# A nanobody on the helices and loops of gamma-glutamylcyclotransferase

The binder covered a mixed surface on gamma-glutamylcyclotransferase from Gammaproteobacteria: helices presenting mostly aromatic and aliphatic side chains, and loops rich in tyrosine and glutamate. It was a nanobody (VHH) of 120 residues. However plausible they seem, all structures and binding effects here were computed, not measured.

Target sequence: MRANVMENSYLFVYGTLRPRSGHEMSCWLAEKSHYIGAATLKGQLYQVSYYPALVAGNEWVLGDVYACPSDVWPHLDIFEEAVGLEPEYERHLTPILLATGQWLSAWVYWYQQPTTSLKPVVGGDWLTFVNVT

Starting binder: QVQLVESGGGLVQAGGSLRLSCAASGFPVFMLRVAWFRRAPGKEREFVAYIDRDGVGTEYTDSVKGRFTISRDHAKNTVSLQMNSLRPEDTAVYYCAKVSLRNPSNPDYWGQGTRVTVSA

Computed backbone of the complex, before any changes:
């Protein structure tokens, strides 16, 4: 097992965890982590309910990046139900493009359930889609 | 890791009210999908009420709709079940539980339960 005492990892967020989403979890994340900037990745968003799902796809998805200390990740994994036999999300390192033009590898929570009955998020920007600012 | 503790049970006359509380320790409760279940004497546990993360979505079993309200208190880190217009058939041990989206009938963590007795 690798020692993780001094290491931060990047998290790309695209839904209720984004700044200005108005959700309690977003405030918690902002308090525990260091905001890096706006970013995009390639994928496809769907609306689950008040929160989105991200799956593989060829659309630009808008989001934000945090640098997160190691003790944040167990909370995120429980919140995203990314543990157990049939997780709702799984996190994977994914190339993301910062608004500054820099590429980073960031953890991204990818949706693991069917999306065939879900409404697509046109434009790839969850906050615009739900009219939350 | 997540620990859930119920409180607020007791003896109440039919038509009365009780407020159950589920305290979460070690974890912010707004991060959890929480449900209340109950077990009447000689019966299996049954679903009562559900609240989604962030408190946006709720669901209730038909027999309690309009009488019971699930809510959460971020400052106290609790989920509450307000039970009004209580009936003798509401007599049960009430459990709070952390549930998952895909398997809501098989919770990940259970509390120890709090007893509610509704006398005629």
């Amino acid at each position: 097992m690798r020692a993780n005492v001094m290491e931060n990892s990047y998290l790309f967020v695209y839904g209720t965890l984004r700044p200005r989403s108005g959700h309690e979890m977003s405030c918690w994340l902002a308090e525990k982590s260091h905001y890096i900037g706006a970013a995009t990745l390639k994928g496809q968003l769907y609306q689950v309910s008040y929160y989105p799902a991200l799956v593989a796809g060829n659309e630009w998805v808008l989001g934000d990046v945090y640098a997160c200390p190691s003790d944040v990740w167990p909370h995120l994994d429980i919140f995203e139900e990314a543990v157990g036999l049939e997780p709702e999300y799984e996190r994977h390192l994914t190339p993301i493009l910062l608004a500054t033009g820099q590429w980073l590898s960031a953890w991204v929570y990818w949706y693991q359930q069917p999306t065939t009955s879900l409404k697509p998020v046109v434009g790839g920007d969850w906050l615009t889609f739900v009219n939350v600012t | 890791q997540v620990q859930l503790v119920e409180s607020g049970g007791g003896l109440v006359q039919a038509g009365g009210s009780l407020r159950l509380s589920c305290a979460a320790s070690g974890f912010p409760v707004f991060m959890l999908r929480v449900a209340w279940f109950r077990r009447a004497p000689g019966k299996e546990r049954e679903f009562v009420a559900y609240i989604d993360r962030d408190g946006v979505g709720t669901e209730y079993t038909d027999s309690v709709k309009g009488r019971f309200t699930i809510s959460r208190d971020h400052a106290k880190n609790t989920v509450s079940l307000q039970m009004n217009s209580l009936r003798p058939e509401d007599t049960a041990v009430y459990y709070c539980a952390k549930v998952s989206l895909r398997n809501p009938s098989n919770p990940d963590y259970w509390g120890q339960g709090t007893r509610v007795t509704v006398s005629a």

Numbering runs sequentially along each chain and follows no antibody scheme. At the start, the binder's CDR1 laid F27, F30 and M31 over a helical patch made of target M25, W28, H75, I78 and F79, while its R33 hydrogen-bonded to target Y51 and formed salt bridges with E81 and E88. CDR2 met target H23, Y50 and F79, and CDR3 reached target E81, E86, E88 and Q113. Framework residues R72 and H74 engaged target E24.

Each mutant was built on, and compared with, the best design so far, called the incumbent. Edits always refer to the binder.

## The helical patch and the tyrosine loop

In the predictions, P28F appeared neutral for binding. The CDR1 proline had only grazed target W28 and H75, whereas phenylalanine rested against W28. Binder M31 lost its contact with target F79, however, and binder K98 its salt bridge to target E81, perhaps cancelling the gain. Proline stayed.

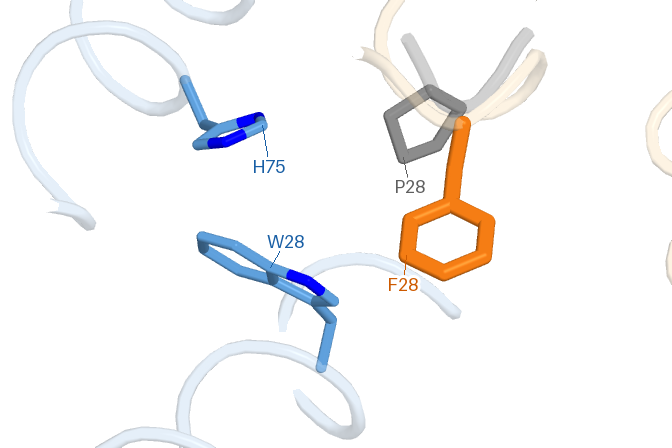
P28F beside target W28 and H75, with the old side chain gray, the new one orange and target residues blue. Only one of the repeated predictions is pictured each time, with dashes for its possible hydrogen bonds; the text goes by what most predictions agree on, which may be fewer bonds.

With G57T, predicted binding went up, and this mutant became the incumbent. The CDR2 glycine had no consistent contact, and threonine only brushed target Y50, so the contacts explained little. Replacing a flexible glycine may have steadied the loop.

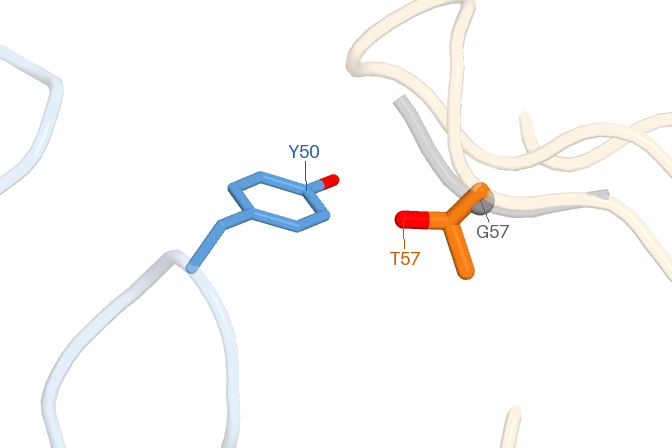
G57T beside target Y50.

The M31I+D54L mutant's modelled grip was looser than before, and it was dropped. Isoleucine in CDR1 traded target W28 for I78. In CDR2, aspartate had lain against target Y50 with a backbone hydrogen bond, while leucine lay against H23 and F79 instead. Either loss could have outweighed the contacts gained, including a salt bridge from binder R53 to target E88.

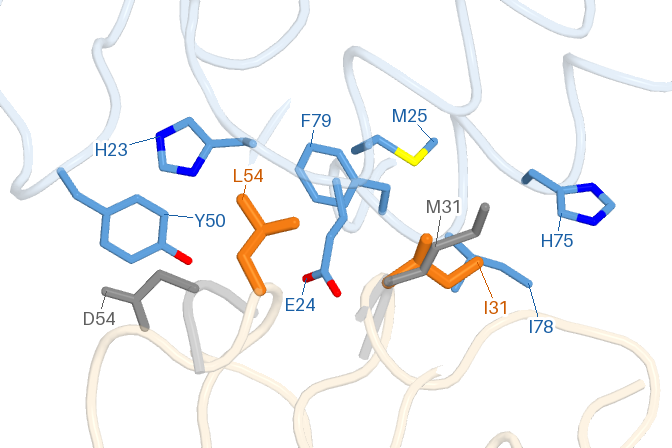
M31I+D54L among target H23, M25, Y50, H75, I78 and F79.

## Around the target's F79 and E81

S100T registered no change from the incumbent in computed binding and was not kept. The CDR3 serine had skimmed target E81, and threonine, larger by a methyl group, settled against it. Binder K98 lost its salt bridge to that same glutamate, possibly an even trade.

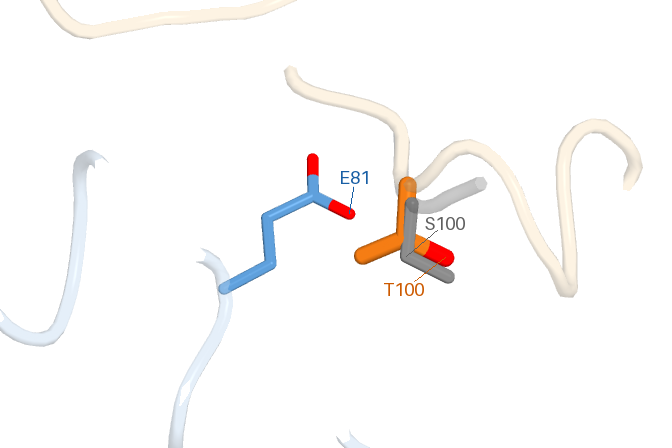
S100T beside target E81.

Against the incumbent, R53S was predicted to lose heavily on binding and was discarded. This CDR2 arginine had covered target F79 and hydrogen-bonded to its backbone and to Y50. The mutant could not be placed reliably on the target. Serine was presumably too short to do the same work.

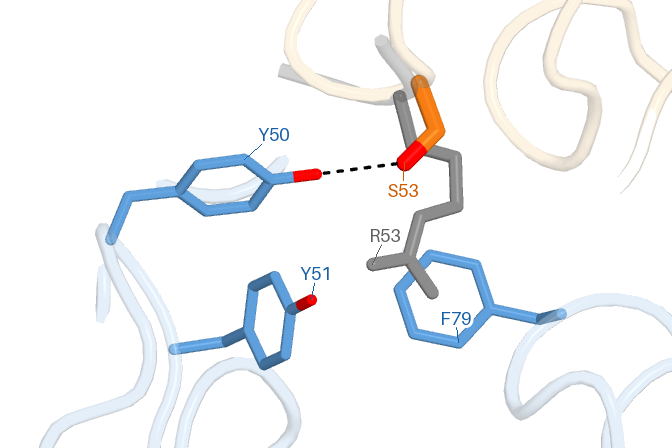
R53S near target Y50, Y51 and F79.

As modelled, M31E+R53Q appeared to leave binding about the same, so the incumbent stood. Glutamate gave up methionine's contacts with target W28 and F79 but hydrogen-bonded to H75. Glutamine lost arginine's bond to target Y50 yet preserved both the packing and the backbone bond at F79, suggesting that reach and a hydrogen-bond donor mattered more there than charge.

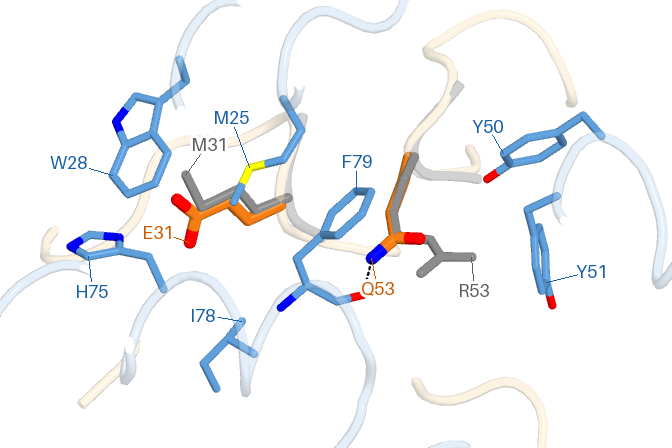
M31E+R53Q among target M25, W28, Y50, H75 and F79.

For S100T+R102N, computed binding rose, and both edits were carried forward. Threonine again met target E81 as the binder's K98 salt bridge disappeared. Further along CDR3, arginine had formed a salt bridge with target E86 and a hydrogen bond with Q113; asparagine bonded to the E86 backbone instead. Binder P28 and T57 also gained contact with target H75 and Y50, respectively. Since S100T alone had tied, the gain probably came from R102N or from the pairing.

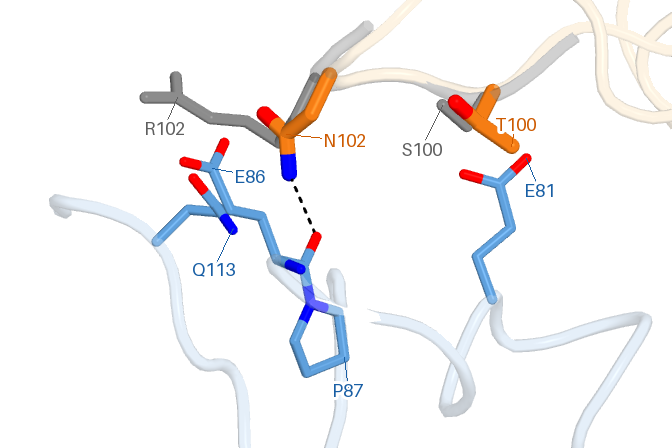
S100T+R102N beside target E81, E86, P87 and Q113.

The M31E mutant's predicted grip was far looser than before, and methionine was retained. It had nestled among target M25, W28, H75 and F79. Glutamate kept only F79 of these and bonded to H23, while the pose shifted and binder F30 came off target M25 and W28. Burying a charge among nonpolar groups was probably costly. Yet the same edit had been tolerated alongside R53Q in the previous incumbent, so that cost seemed to depend on context.

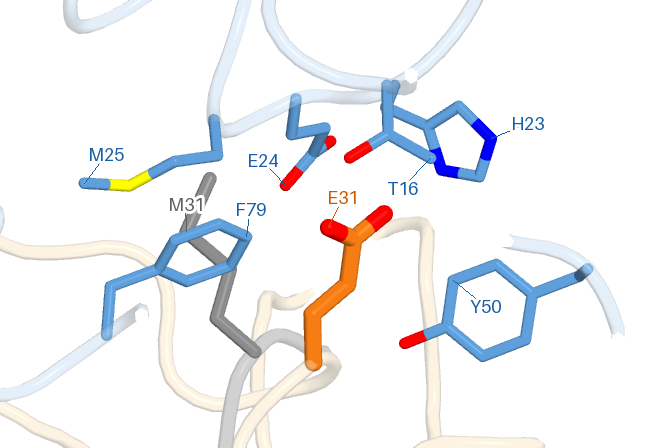
M31E near target H23, E24, M25 and F79, with the old binder laid onto the new pose.

R53Q alone came out level with the incumbent in modelled binding and was not adopted. Glutamine reproduced arginine's hold on the side chain and backbone of target F79, which may explain the tie. Elsewhere, binder N102 gained target Q113, while binder P28, T57 and L101 lost some packing.

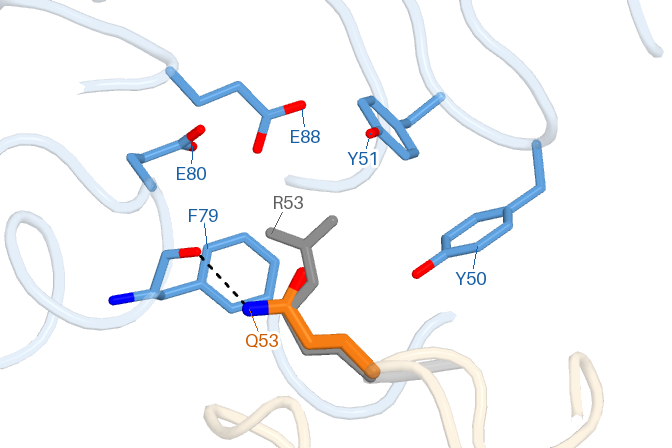
R53Q near target Y50, Y51, F79, E80 and E88.

## CDR1 and its neighbouring loops

Compared with the incumbent, F30Y+D52L likely lost by a wide margin in predicted binding and was rejected. Binder F30 had sat against target E24, M25 and W28, and D52 in CDR2 had hydrogen-bonded to target Y50. No dependable pose emerged. Adding a hydroxyl on the largely nonpolar patch or removing a polar partner of Y50 could each have been responsible.

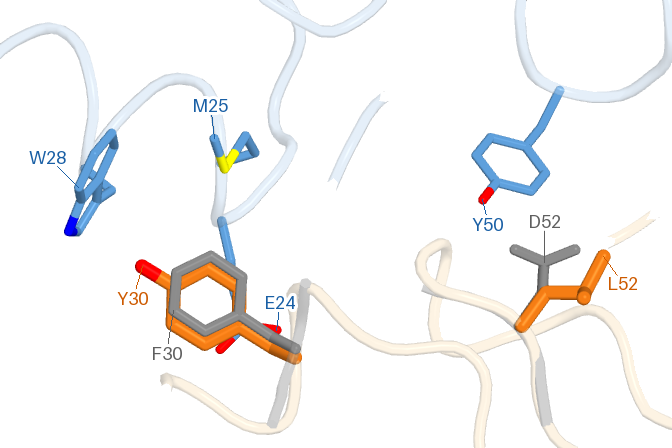
F30Y+D52L laid onto the earlier design's pose, with target E24, M25, W28 and Y50.

By the calculations, P28G+L32Y appeared to compromise binding severely, and it too was discarded. In CDR1, P28 had leaned on target H75, and L32 had scarcely reached target I78. The mutant's placement was uncertain. Glycine may have loosened the loop, or the bulkier tyrosine may have distorted it.

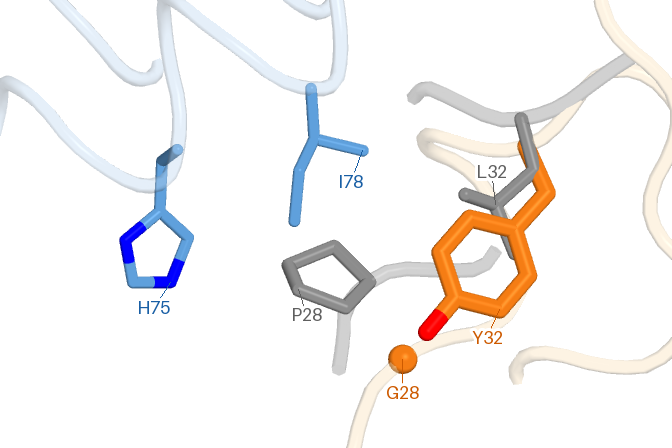
P28G+L32Y laid onto the earlier design's pose, with target H75 and I78.

With L101V, expected binding went up, giving a new incumbent. Both leucine and valine made a backbone hydrogen bond to target E81 and rested on E88, but neighbouring binder N102 now reached target Q113. The shorter, beta-branched side chain may have let CDR3 seat itself better.

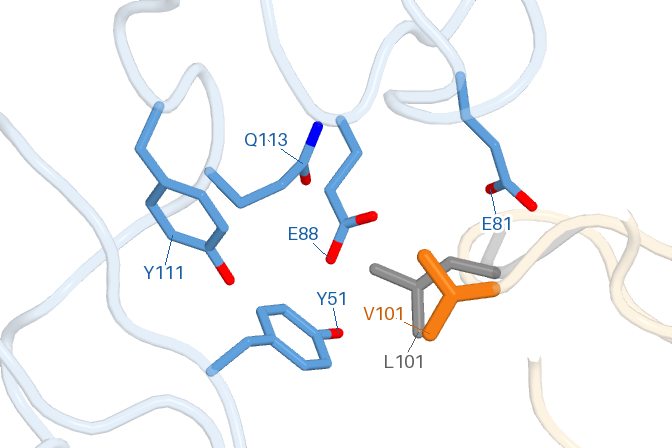
L101V among target Y51, E81, E88, Y111 and Q113.

The P28E+R53Q mutant's computed grip was tighter than before, and both edits were kept. Binder position 28 remained peripheral, brushing target W28 in place of H75. Glutamine held on to target F79 and exchanged arginine's bond to Y50 for a backbone hydrogen bond with H23. R53Q had only tied in an earlier background, and P28E was never tried alone, so neither could take sole credit.

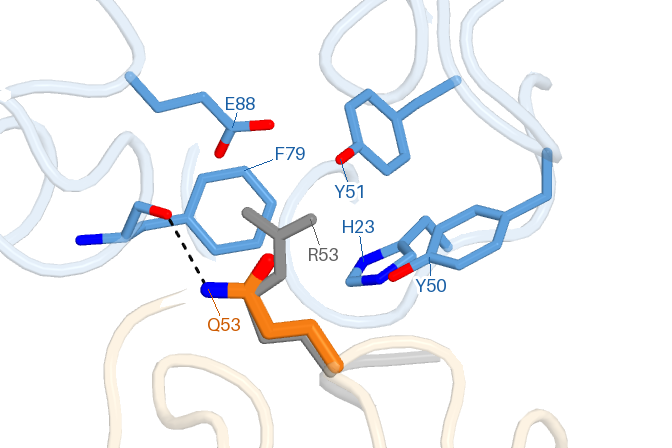
R53Q among target H23, Y50, Y51, F79 and E88.

F30R+R33Y marked a large predicted regression from the incumbent and was dropped. The binder adopted a different pose. Its position 30 left target E24, M25 and W28 for F79. Tyrosine at position 33 hydrogen-bonded to target E88 but lacked arginine's salt bridges to E81 and E88 and its bond to Y51. Losing an aromatic anchor and a charge match together probably undid the original arrangement, though their shares were not separated.

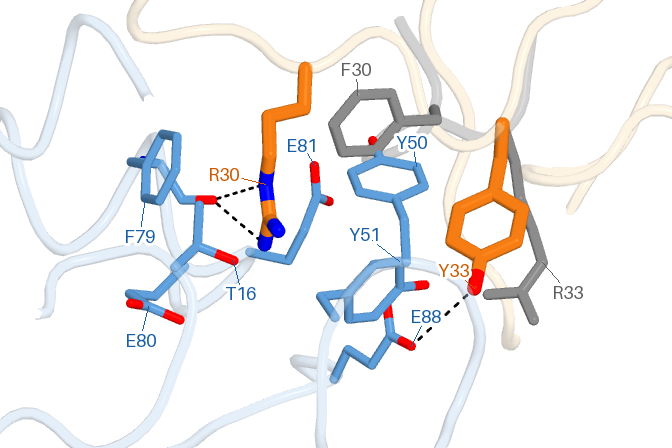
F30R+R33Y near target Y51, F79, E81 and E88, with the old binder laid onto the new pose.

## CDR2 at the target's Y50

Against the incumbent, D54P+V99L was expected to lose on binding and was set aside. Proline still touched target Y50, but aspartate's backbone hydrogen bond to it vanished, as did the bond from binder D52. New bonds to Y50 from binder R33 and Q53 evidently did not compensate. In CDR3, position 99 only skirted target E81 either way, making proline the likelier, though unproven, cause.

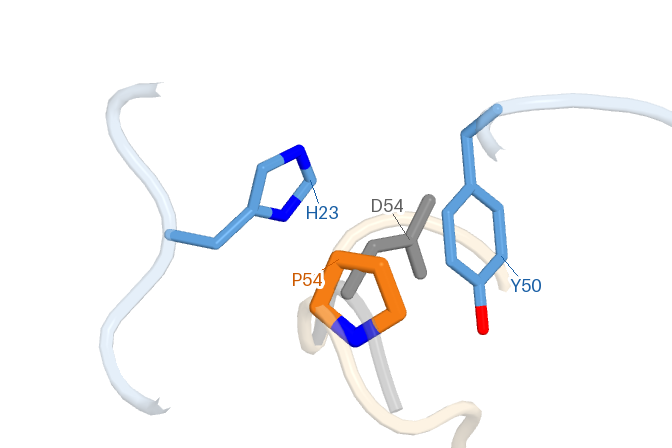
D54P beside target H23 and Y50.

In the predictions, G26A+D54G appeared to weaken binding, and the incumbent remained. CDR1 position 26 had only marginal contact with target H75 before and after. Glycine at position 54 surrendered the packing and backbone bond at target Y50, although binder V56 gained contact there. Again, the loss was consistent with a role for the aspartate.

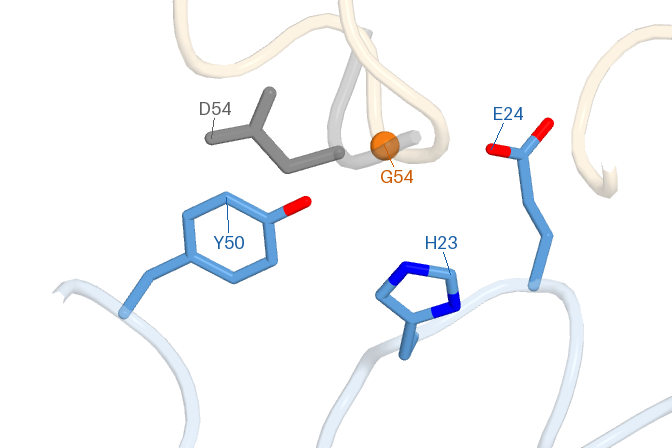
D54G near target H23, E24 and Y50.

For D54G+N102R, modelled binding fell sharply, and neither edit was kept. Glycine again lost hold of target Y50. Arginine recovered its salt bridge to target E86 and its bond to Q113, but gave up asparagine's bonds to the backbone of E86 and P87. The steeper fall than with G26A+D54G suggested that asparagine suited this loop better.

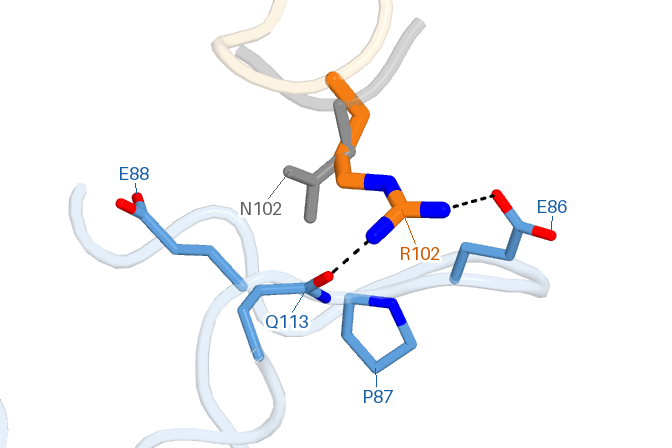
N102R beside target E86, P87, E88 and Q113.

## The whole interface

The best design carried P28E+R53Q+G57T+S100T+L101V+R102N. It was predicted to bind far better than the start, with a confidently modelled interface.

Final binder: QVQLVESGGGLVQAGGSLRLSCAASGFEVFMLRVAWFRRAPGKEREFVAYIDQDGVTTEYTDSVKGRFTISRDHAKNTVSLQMNSLRPEDTAVYYCAKVTVNNPSNPDYWGQGTRVTVSA

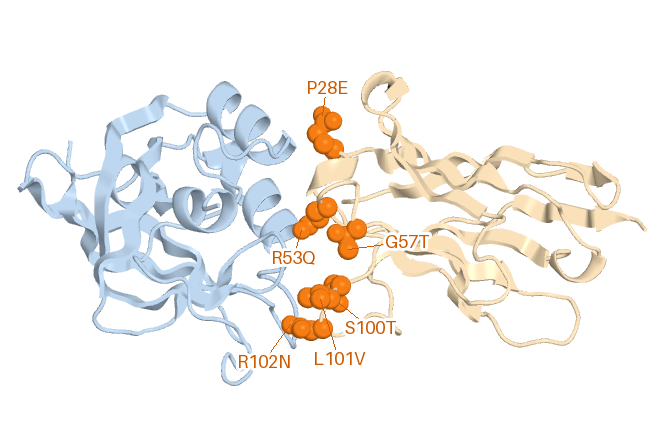
The final complex, with the target pale blue, the binder pale orange and side chains that differ from the start as orange spheres.

On the target's helices, the predictions favor nonpolar side chains, supplied by binder F27, F30 and M31. Around that patch they favor well-placed polar groups: binder R33 facing target E81 and E88, and binder D52 and D54 at target Y50, although these positions were changed only in paired edits. Binder F27, R72 and H74 held their contacts but went untested.

At binder position 53, they favor a donor long enough to cover target F79 and bond to its backbone, with no need for positive charge. In CDR3 they favor compact residues, with V101 against target E88 and N102 bonding to the target backbone, and in CDR2 they prefer threonine to glycine at position 57. They argue against serine at 53 and advise caution with charge at 30 or 31, with replacing R33, D52 or D54, and with choosing arginine at 102 merely because it offers a salt bridge.